# Changing a minibinder against an SH3b domain-containing protein

The target is an SH3b domain-containing protein: MGVDEQTVDQAAKAAPAPEEATATTAAEPASATRYPIAPGYRVNVRTGPGTSYRIVRTLPLGSRVPVYCQKPGERVTGPYGTSNLWCNIANGQFISDTYVLTGSDGYIAPRCD

The starting minibinder is: QSPREKLQFNLDYVQNNPVSKSQLERATRDVQDVKEETDSEHIKGMAATLLAYFEEYKEEHLS

A model of the two together, with the target as the first chain:
């Protein structure tokens, strides 16, 4: 008798810290709202909308990301629920919507082409 | 402020400051109020995640 395994896409859950987590301060933020990643999670960034895609980097704790477009992909369970929606946060870079504090269970950005 | 903005404000406050016990209790109450008042299951889930984080914060830093 097995229970369905939840698909989770994080590198590690870390203990909370009171410190000012410095979100990446790049030279030129693109503009647009940056959304915080769920606290205490280091989230894998993938080349496509699923956990079978290669990981290109892991977001640091306390990261805030833009969401340029969103598209369906693999269903993932994260701190904000279960969803098949993935967020494009840079060229060729995707994270599951379930880690992003967007305030919505739907699209808050255009659908990716 | 929208519910998402209230959640983000309280998360930012706790993450960017060494908050006291009473300040954390205030942030917790504010997030709990959003969770109870919203009709959005997604907002409720986000609020619950923040509440769990605040409880861990309290155990690690304030007790």
């Amino acid at each position: 008798m097995g229970v369905d395994e939840q698909t989770v896409d994080q590198a590690a859950k870390a203990a909370p810290a009171p410190e000012e987590a410095t979100a990446t301060t790049a030279a030129e933020p693109a503009s647009a709202t940056r959304y915080p990643i769920a606290p205490g999670y280091r989230v894998n960034v993938r080349t496509g909308p699923g956990t079978s895609y290669r990981i290109v980097r892991t977001l640091p704790l306390g990261s805030r990301v833009p969401v340029y477009c969103q598209k369906p992909g693999e269903r993932v369970t994260g701190p904000y629920g279960t969803s098949n929606l993935w967020c494009n946060i840079a060229n060729g870079q995707f994270i599951s919507d379930t880690y992003v504090l967007t305030g919505s269970d739907g699209y808050i950005a255009p659908r990716c082409d | 402020q929208s519910p998402r903005e209230k959640l983000q404000f309280n998360l930012d406050y706790v993450q960017n400051n060494p908050v006291s016990k009473s300040q954390l209790e205030r942030a917790t109450r504010d997030v709990q109020d959003v969770k109870e008042e919203t009709d959005s299951e997604h907002i409720k889930g986000m609020a619950a995640t923040l509440l769990a984080y605040f409880e861990e914060y309290k155990e690690e830093h304030l007790s």

All structures and outcomes here come from computer predictions of the complex, not from measurement.

## 1. Gly45Arg

Would Gly45Arg be expected to disrupt binding? No, predicted binding improves greatly. Gly45, in the binder's third helix, has no lasting contact with the target, whereas arginine lies against the target's Tyr80 and Gly81. Its long side chain probably covers loop surface that glycine leaves bare. The change is kept.

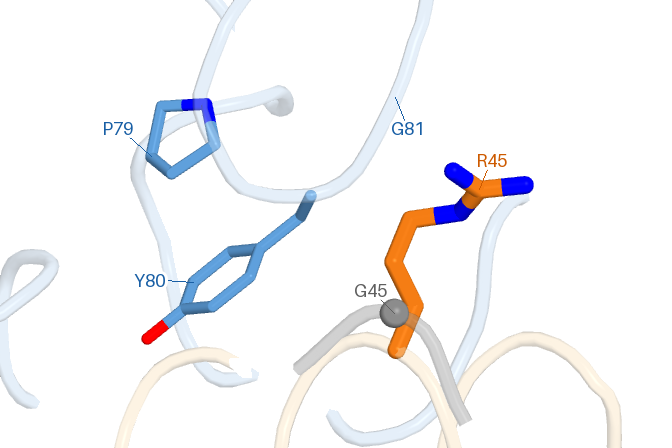
Gly45Arg beside target Pro79, Tyr80 and Gly81, with the old residue gray, the new one orange and the target's residues blue. Each close-up shows one of several predicted models, with close polar atoms joined by dashes; the text counts only contacts that most of the models share.

## 2. Leu7Ile

Is Leu7Ile predicted to bind worse than the best design so far? Yes, far worse. Both isomers touch target Leu101 from the binder's first helix, and the mutant even gains contacts elsewhere, so contacts don't explain the loss. Isoleucine's branch near the backbone may suit the helix less well. Leu7 stays.

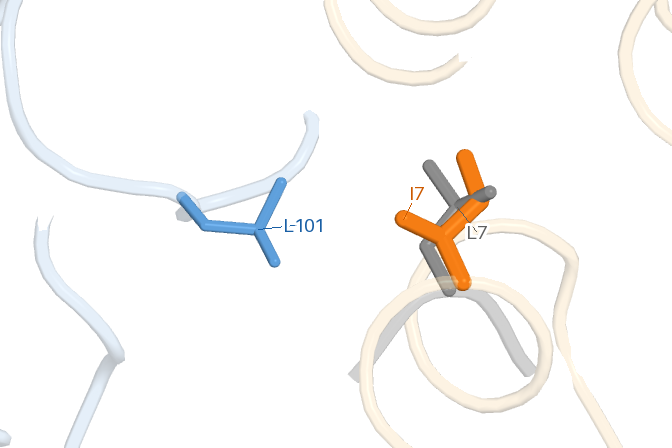
Leu7Ile beside target Leu101.

## 3. Leu11Phe and Met46Phe

Does a mutant with Leu11Phe and Met46Phe outperform the best design so far? No, it is predicted to fall far short. Binder Leu11 rests against target Pro36 and Pro39, and Met46 against Tyr80, Leu101 and Gly103. With both phenylalanines, the binder cannot be placed reliably. Rigid rings may crowd the interface, though neither change can be blamed alone. Both are dropped.

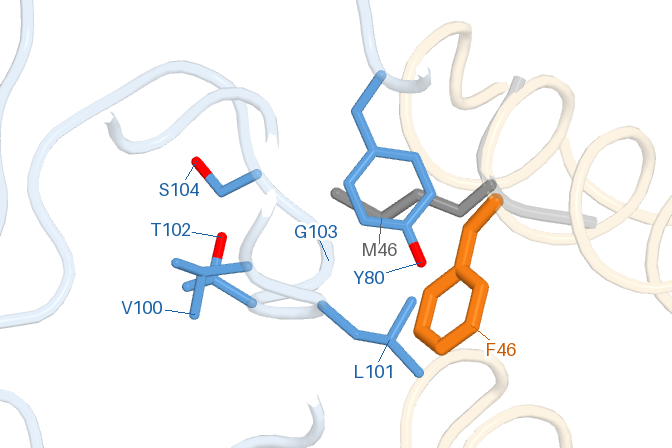
Met46Phe, laid onto the earlier design's pose, near target Tyr80 and Val100 to Ser104.

## 4. Arg45Tyr

Would Arg45Tyr disrupt modelled binding? Yes, severely. Arginine's contacts with target Tyr80 and Gly81 give way to an uncertain complex. Tyrosine is also large, so the benefit of Arg45 probably depends on flexibility or charge as well as size. Arginine stays.

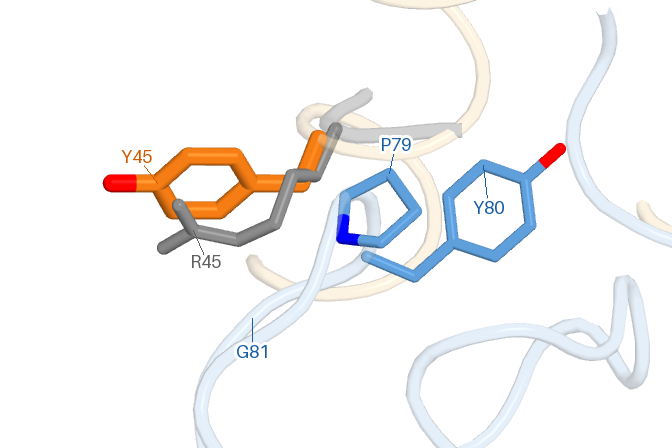
Arg45Tyr beside target Pro79, Tyr80 and Gly81.

## 5. Gln8Ile

Is Gln8Ile worse at binding in the model? Yes, much worse. Gln8, in the first helix, hydrogen-bonds to the backbone of target Arg34 and touches Pro36. Isoleucine contacts Tyr35, Pro36 and Leu101 but cannot form that bond, and binder Arg4 loses Tyr35. The added nonpolar contact apparently fails to compensate, and Gln8 stays.

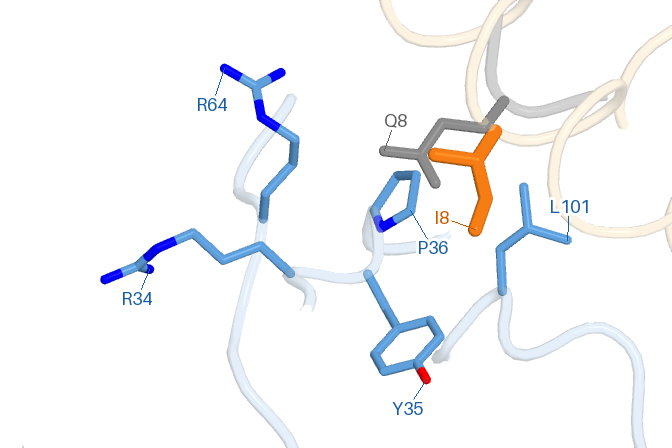
Gln8Ile near target Arg34, Tyr35, Pro36 and Leu101.

## 6. Met46Glu and Glu56Arg

Do Met46Glu and Glu56Arg together outperform the best design so far? Yes, predicted binding improves. In the third helix, Glu46 retains methionine's contacts with target Tyr80, Leu101 and Gly103 and adds hydrogen bonds to the backbone of Thr102 and Gly103. Arg56 gives up glutamate's salt bridge with target Lys13 and contact with Pro16, and only grazes Pro39. Binder His42 also gains contact with Gly103.

A carboxylate suits exposed backbone NH groups, which offers a plausible explanation, but the pair's effects cannot be separated. Both are carried forward.

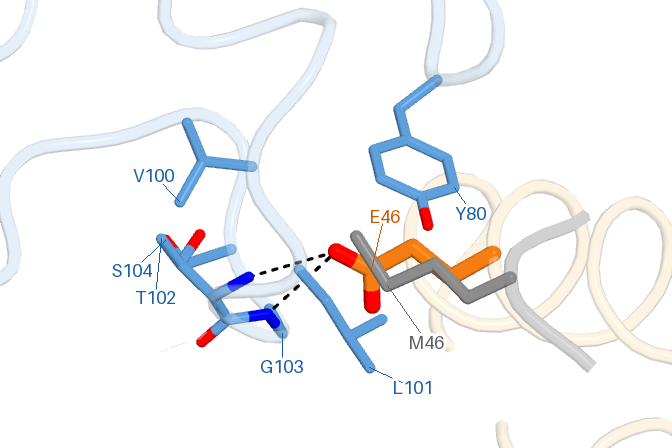
Met46Glu beside target Tyr80 and Val100 to Ser104.

## 7. His42Phe

Would His42Phe be expected to disrupt binding? Yes, badly. His42, early in the third helix, hydrogen-bonds to the backbone of target Tyr80 and Ser104 and also touches Gly103 and Asp105. Phenylalanine offers a ring without polar atoms, and no dependable complex emerges, suggesting that the site needs hydrogen bonding. The change is dropped.

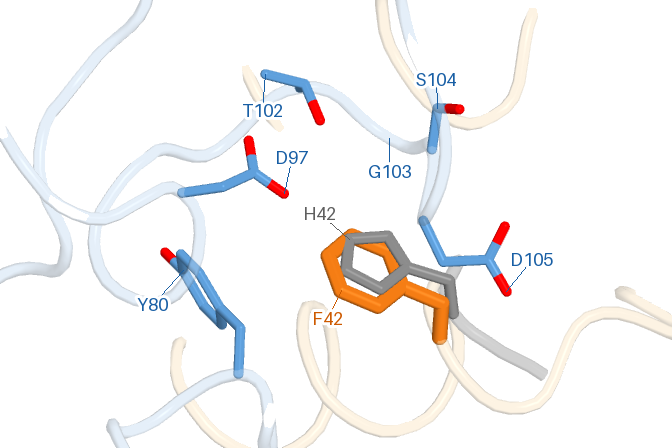
His42Phe near target Tyr80, Asp97, Ser104 and Asp105.

## 8. His42Thr

Is His42Thr predicted to bind worse than the best design so far? Yes, far worse, and the binder's placement becomes uncertain. Threonine can hydrogen-bond, but is probably too short to reach the target backbone as histidine does. It is not kept.

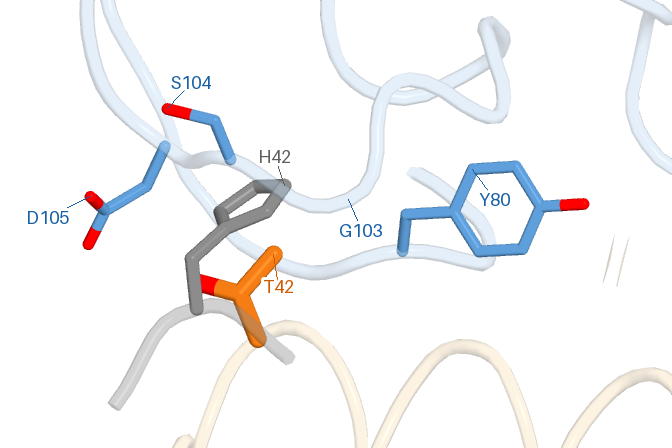
His42Thr near target Tyr80, Gly103, Ser104 and Asp105.

## 9. His42Ser

Does His42Ser outperform the best design so far? No, predicted binding is much poorer, again without a reliable arrangement. Serine lacks threonine's branch and fails too, which points to insufficient reach as their shared problem. It is dropped as well.

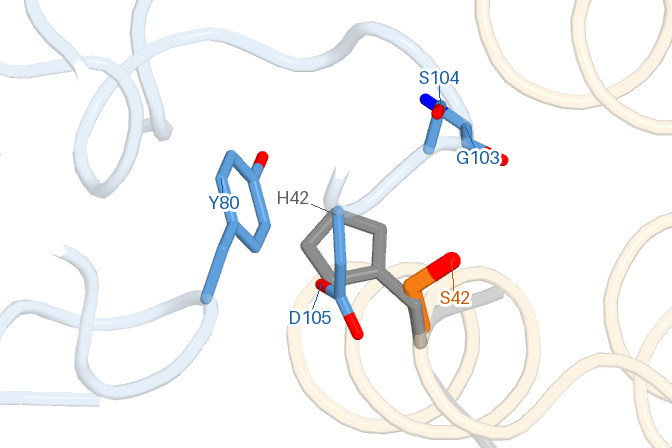
His42Ser near target Tyr80, Gly103, Ser104 and Asp105.

## 10. Ile43His

Would Ile43His disrupt binding in the model? Yes, it weakens it. Ile43, in the third helix, sits against target Gly103. Histidine holds that contact and adds a hydrogen bond to the glycine's backbone, perhaps too little to repay shielding a polar ring from water. Ile43 stays.

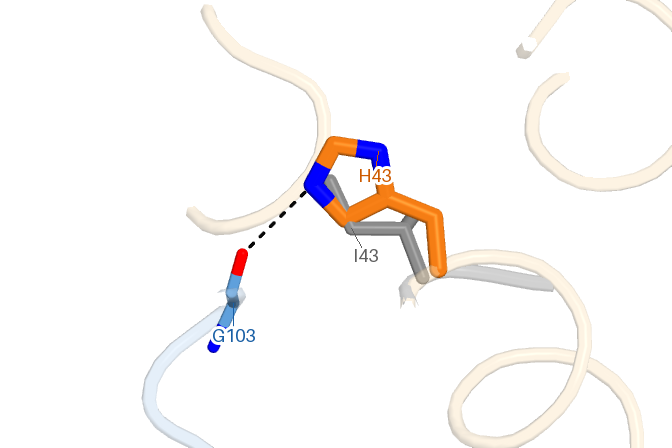
Ile43His beside target Gly103.

## 11. Gln8Met

Is Gln8Met expected to be the worse binder? Yes, by a wide margin. Methionine touches target Pro36 and Leu101 but lacks the bond to Arg34, and binder His42 loses Gly103. Roughly matching glutamine's length and flexibility seems insufficient, so Gln8 remains.

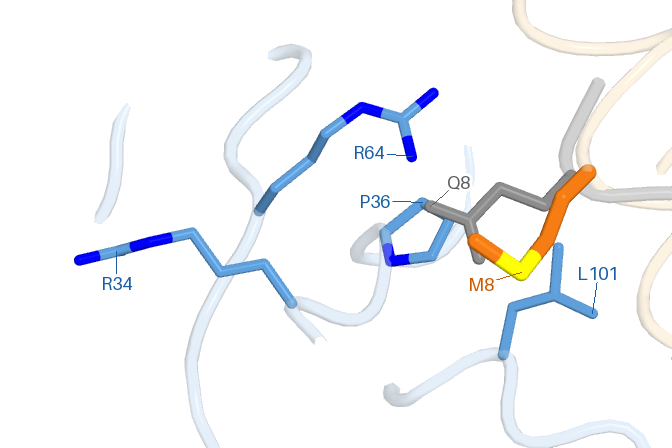
Gln8Met near target Arg34, Pro36 and Leu101.

## 12. Gln8Trp and Tyr57Val

Does combining Gln8Trp with Tyr57Val outperform the best design so far? No, predicted binding is far poorer. Tryptophan spreads across target Thr33, Tyr35, Pro36 and Leu101, trading the Arg34 backbone bond for one to Leu101. Meanwhile, binder Arg4 loses Tyr35 and Glu46 loses contact with Gly103. Position 57, in the third helix, has no persistent target contact before or after.

The large ring may unsettle other contacts, but valine could also weaken the helix. Neither change is kept.

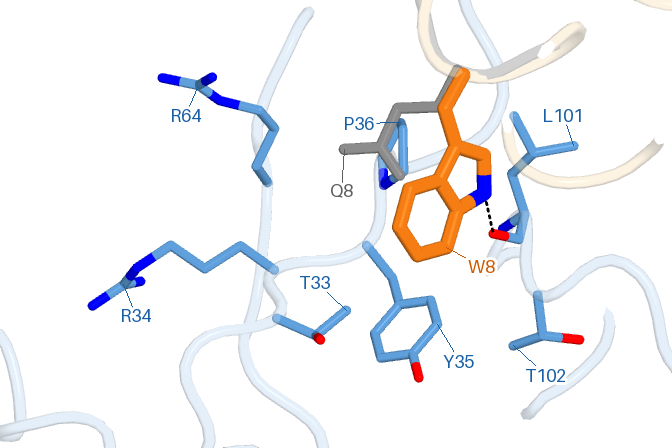
Gln8Trp near target Thr33 to Pro36 and Leu101.

## 13. Gln15Ala and Arg56Lys

Would Gln15Ala with Arg56Lys disrupt predicted binding? Yes, severely, leaving no trustworthy complex. Gln15, in the first helix, only brushes target Pro39 and Gly62, and Arg56 only brushes Pro39. Such faint contacts don't explain so large a loss. Both changes are dropped.

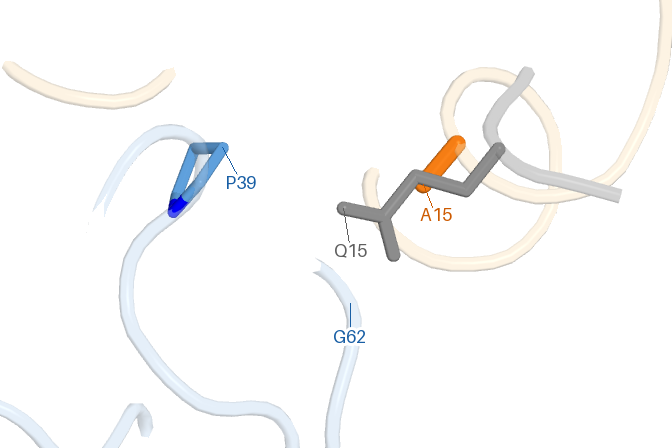
Gln15Ala near target Pro39 and Gly62.

## 14. Glu46Asp

Is Glu46Asp worse than the best design so far? Yes, modelled binding is far worse, with no settled placement. Aspartate keeps the charge but is one methylene shorter. It probably cannot both lie along target Tyr80 and Leu101 and reach the backbone of Thr102 and Gly103. Glu46 stays.

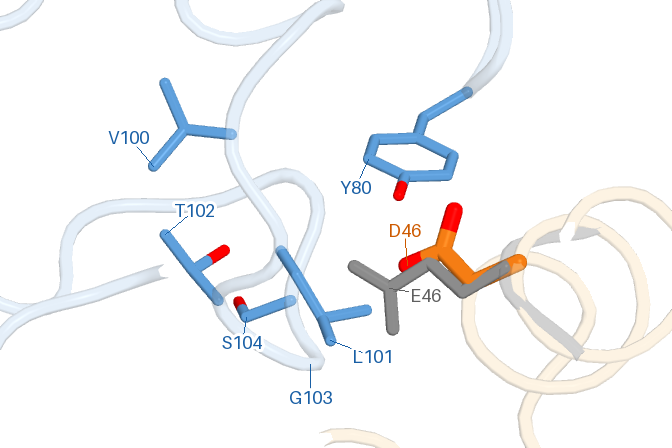
Glu46Asp, laid onto the earlier design's pose, near target Tyr80 and Val100 to Ser104.

## 15. Gln8Asn

Does Gln8Asn come out ahead in predicted binding? No, far behind. The shorter amide still touches target Pro36 but hydrogen-bonds to Arg64 instead of the Arg34 backbone. Binder Gln15 also gains a bond to Arg64, while His42 loses contact with Tyr80. An amide alone is apparently not enough, and Gln8 is retained.

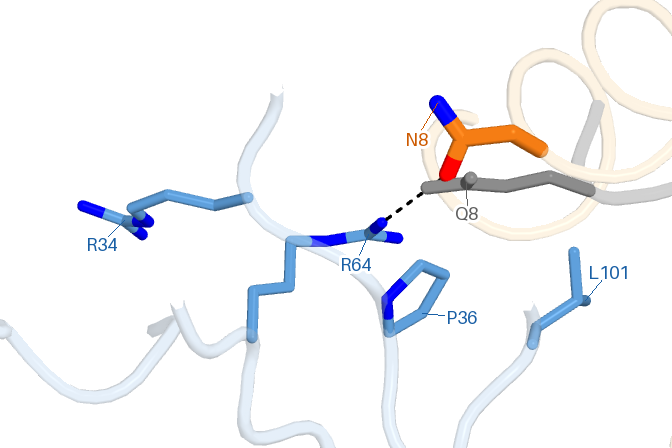
Gln8Asn near target Arg34, Pro36 and Arg64.

## 16. His42Arg

Would His42Arg be expected to disrupt binding? No, it enhances predicted binding. Arginine preserves histidine's contacts with target Tyr80, Gly103, Ser104 and Asp105 and its backbone bond to Ser104. It adds backbone bonds to Asp97 and Val100 and salt bridges with Asp97 and Asp105, although the Tyr80 backbone bond goes and binder Glu46 loses some contact with Gly103.

A long, positive hydrogen-bond donor seems well matched to this acidic site, offering a combination that phenylalanine, threonine and serine lack. The change is carried forward.

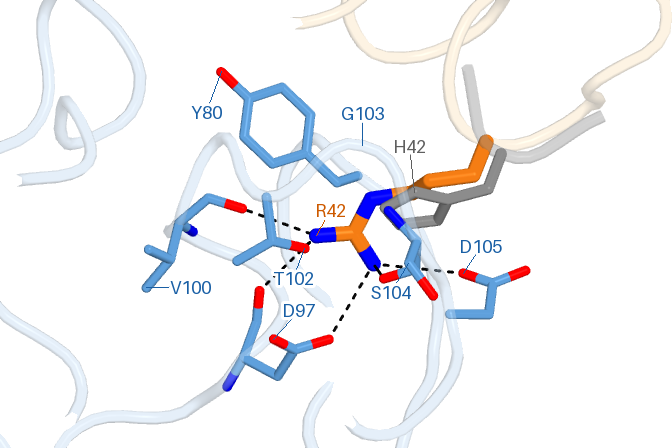
His42Arg among target Tyr80, Asp97, Val100, Ser104 and Asp105.

## 17. Ser40Asp and Arg45Tyr

Is a mutant with Ser40Asp and Arg45Tyr predicted to bind worse? Yes, far worse, and its position on the target is unresolved. Ser40, in a binder loop, just skims target Gly103, while Arg45 leans on Tyr80. Arg45Tyr was already damaging alone in an earlier design, so this says little about Asp40. Neither is kept.

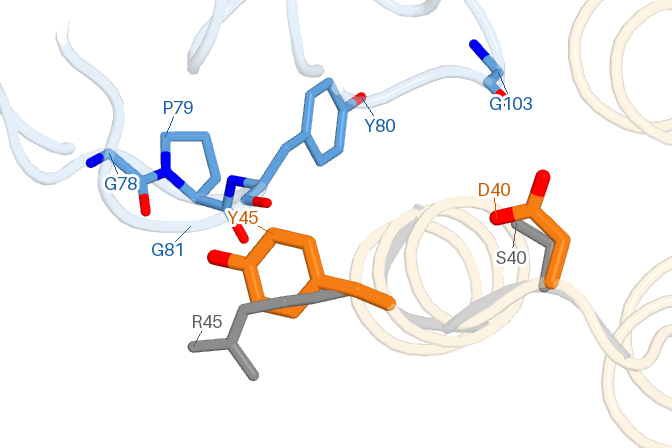
Arg45Tyr and Ser40Asp, laid onto the earlier design's pose, near target Gly78 to Gly81 and Gly103.

## 18. Gln8Val and Thr49Val

Do Gln8Val and Thr49Val outperform the best design so far? No, the two designs are predicted to perform alike. Val8 loses the bond to target Arg34 and touches Pro36 and Leu101. Val49, in the third helix, keeps threonine's contacts with Pro39 and Tyr80 and adds Pro79.

The Arg34 bond is therefore not indispensable. Valine may be tolerated at position 8, or a gain at 49 may offset a loss there. The pair is not adopted.

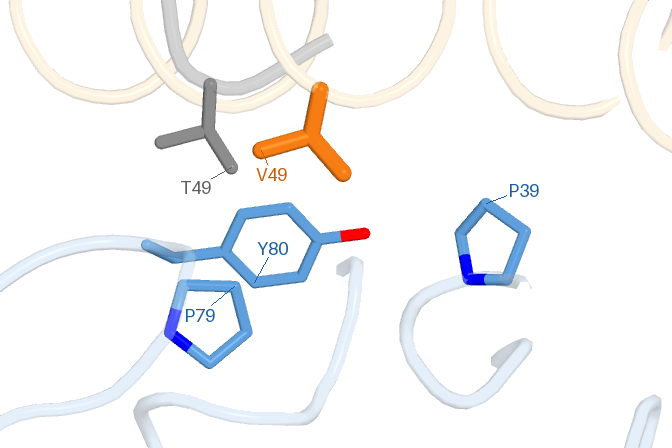
Thr49Val beside target Pro39, Pro79 and Tyr80.

## 19. Gln15Met

Would Gln15Met disrupt binding? No, predicted binding looks about the same. Glutamine's light touch on target Pro39 and Gly62 becomes a firmer methionine contact with Gly62, and the binder shifts on the target. With no clear gain, Gln15 stays.

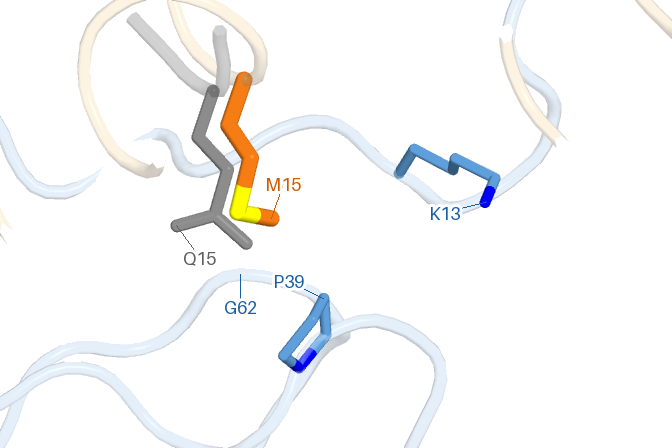
Gln15Met near target Lys13, Pro39 and Gly62.

## What the predictions favor

The best design overall carries His42Arg, Gly45Arg, Met46Glu and Glu56Arg. Its interface is modelled with confidence, and it is predicted to bind far better than the start.

Its sequence is: QSPREKLQFNLDYVQNNPVSKSQLERATRDVQDVKEETDSERIKREAATLLAYFERYKEEHLS

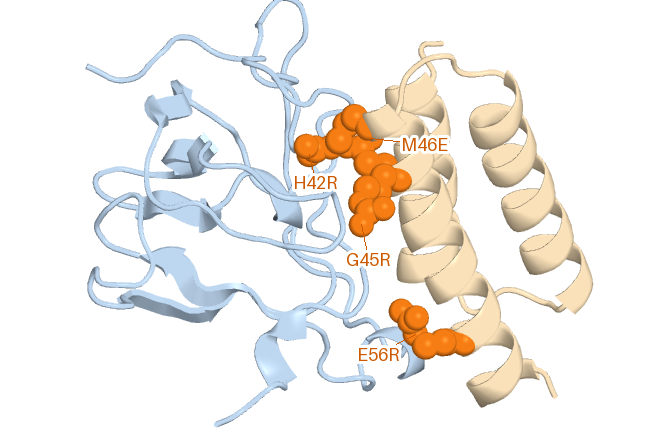
The final complex, with the target pale blue, the binder pale orange and side chains that differ from the start as orange spheres.

The predictions favor long, charged side chains from the binder's third helix: Arg42 reaching target Asp97 and Asp105, Arg45 lying along Tyr80, and Glu46 meeting the backbone of Thr102 and Gly103, though Glu46 entered only alongside Arg56. Nonpolar contacts complete this side, with Ile43 on target Gly103, and Leu50 and Tyr53 joining Thr49 at Pro39.

In the first helix, they favor Leu7 against target Leu101 and Gln8 at the Arg34 backbone. Leu11 covers target Pro36 and Pro39, while binder Arg4 at Tyr35 and the Asp12 salt bridge with Arg64 persist without being tested.

They disfavor short side chains or phenylalanine at binder position 42, aspartate at 46, tyrosine at 45, histidine at 43, isoleucine at 7 and most replacements tried at 8. Against these target loops, suitable reach and chemistry appear to matter more than simply adding contacts.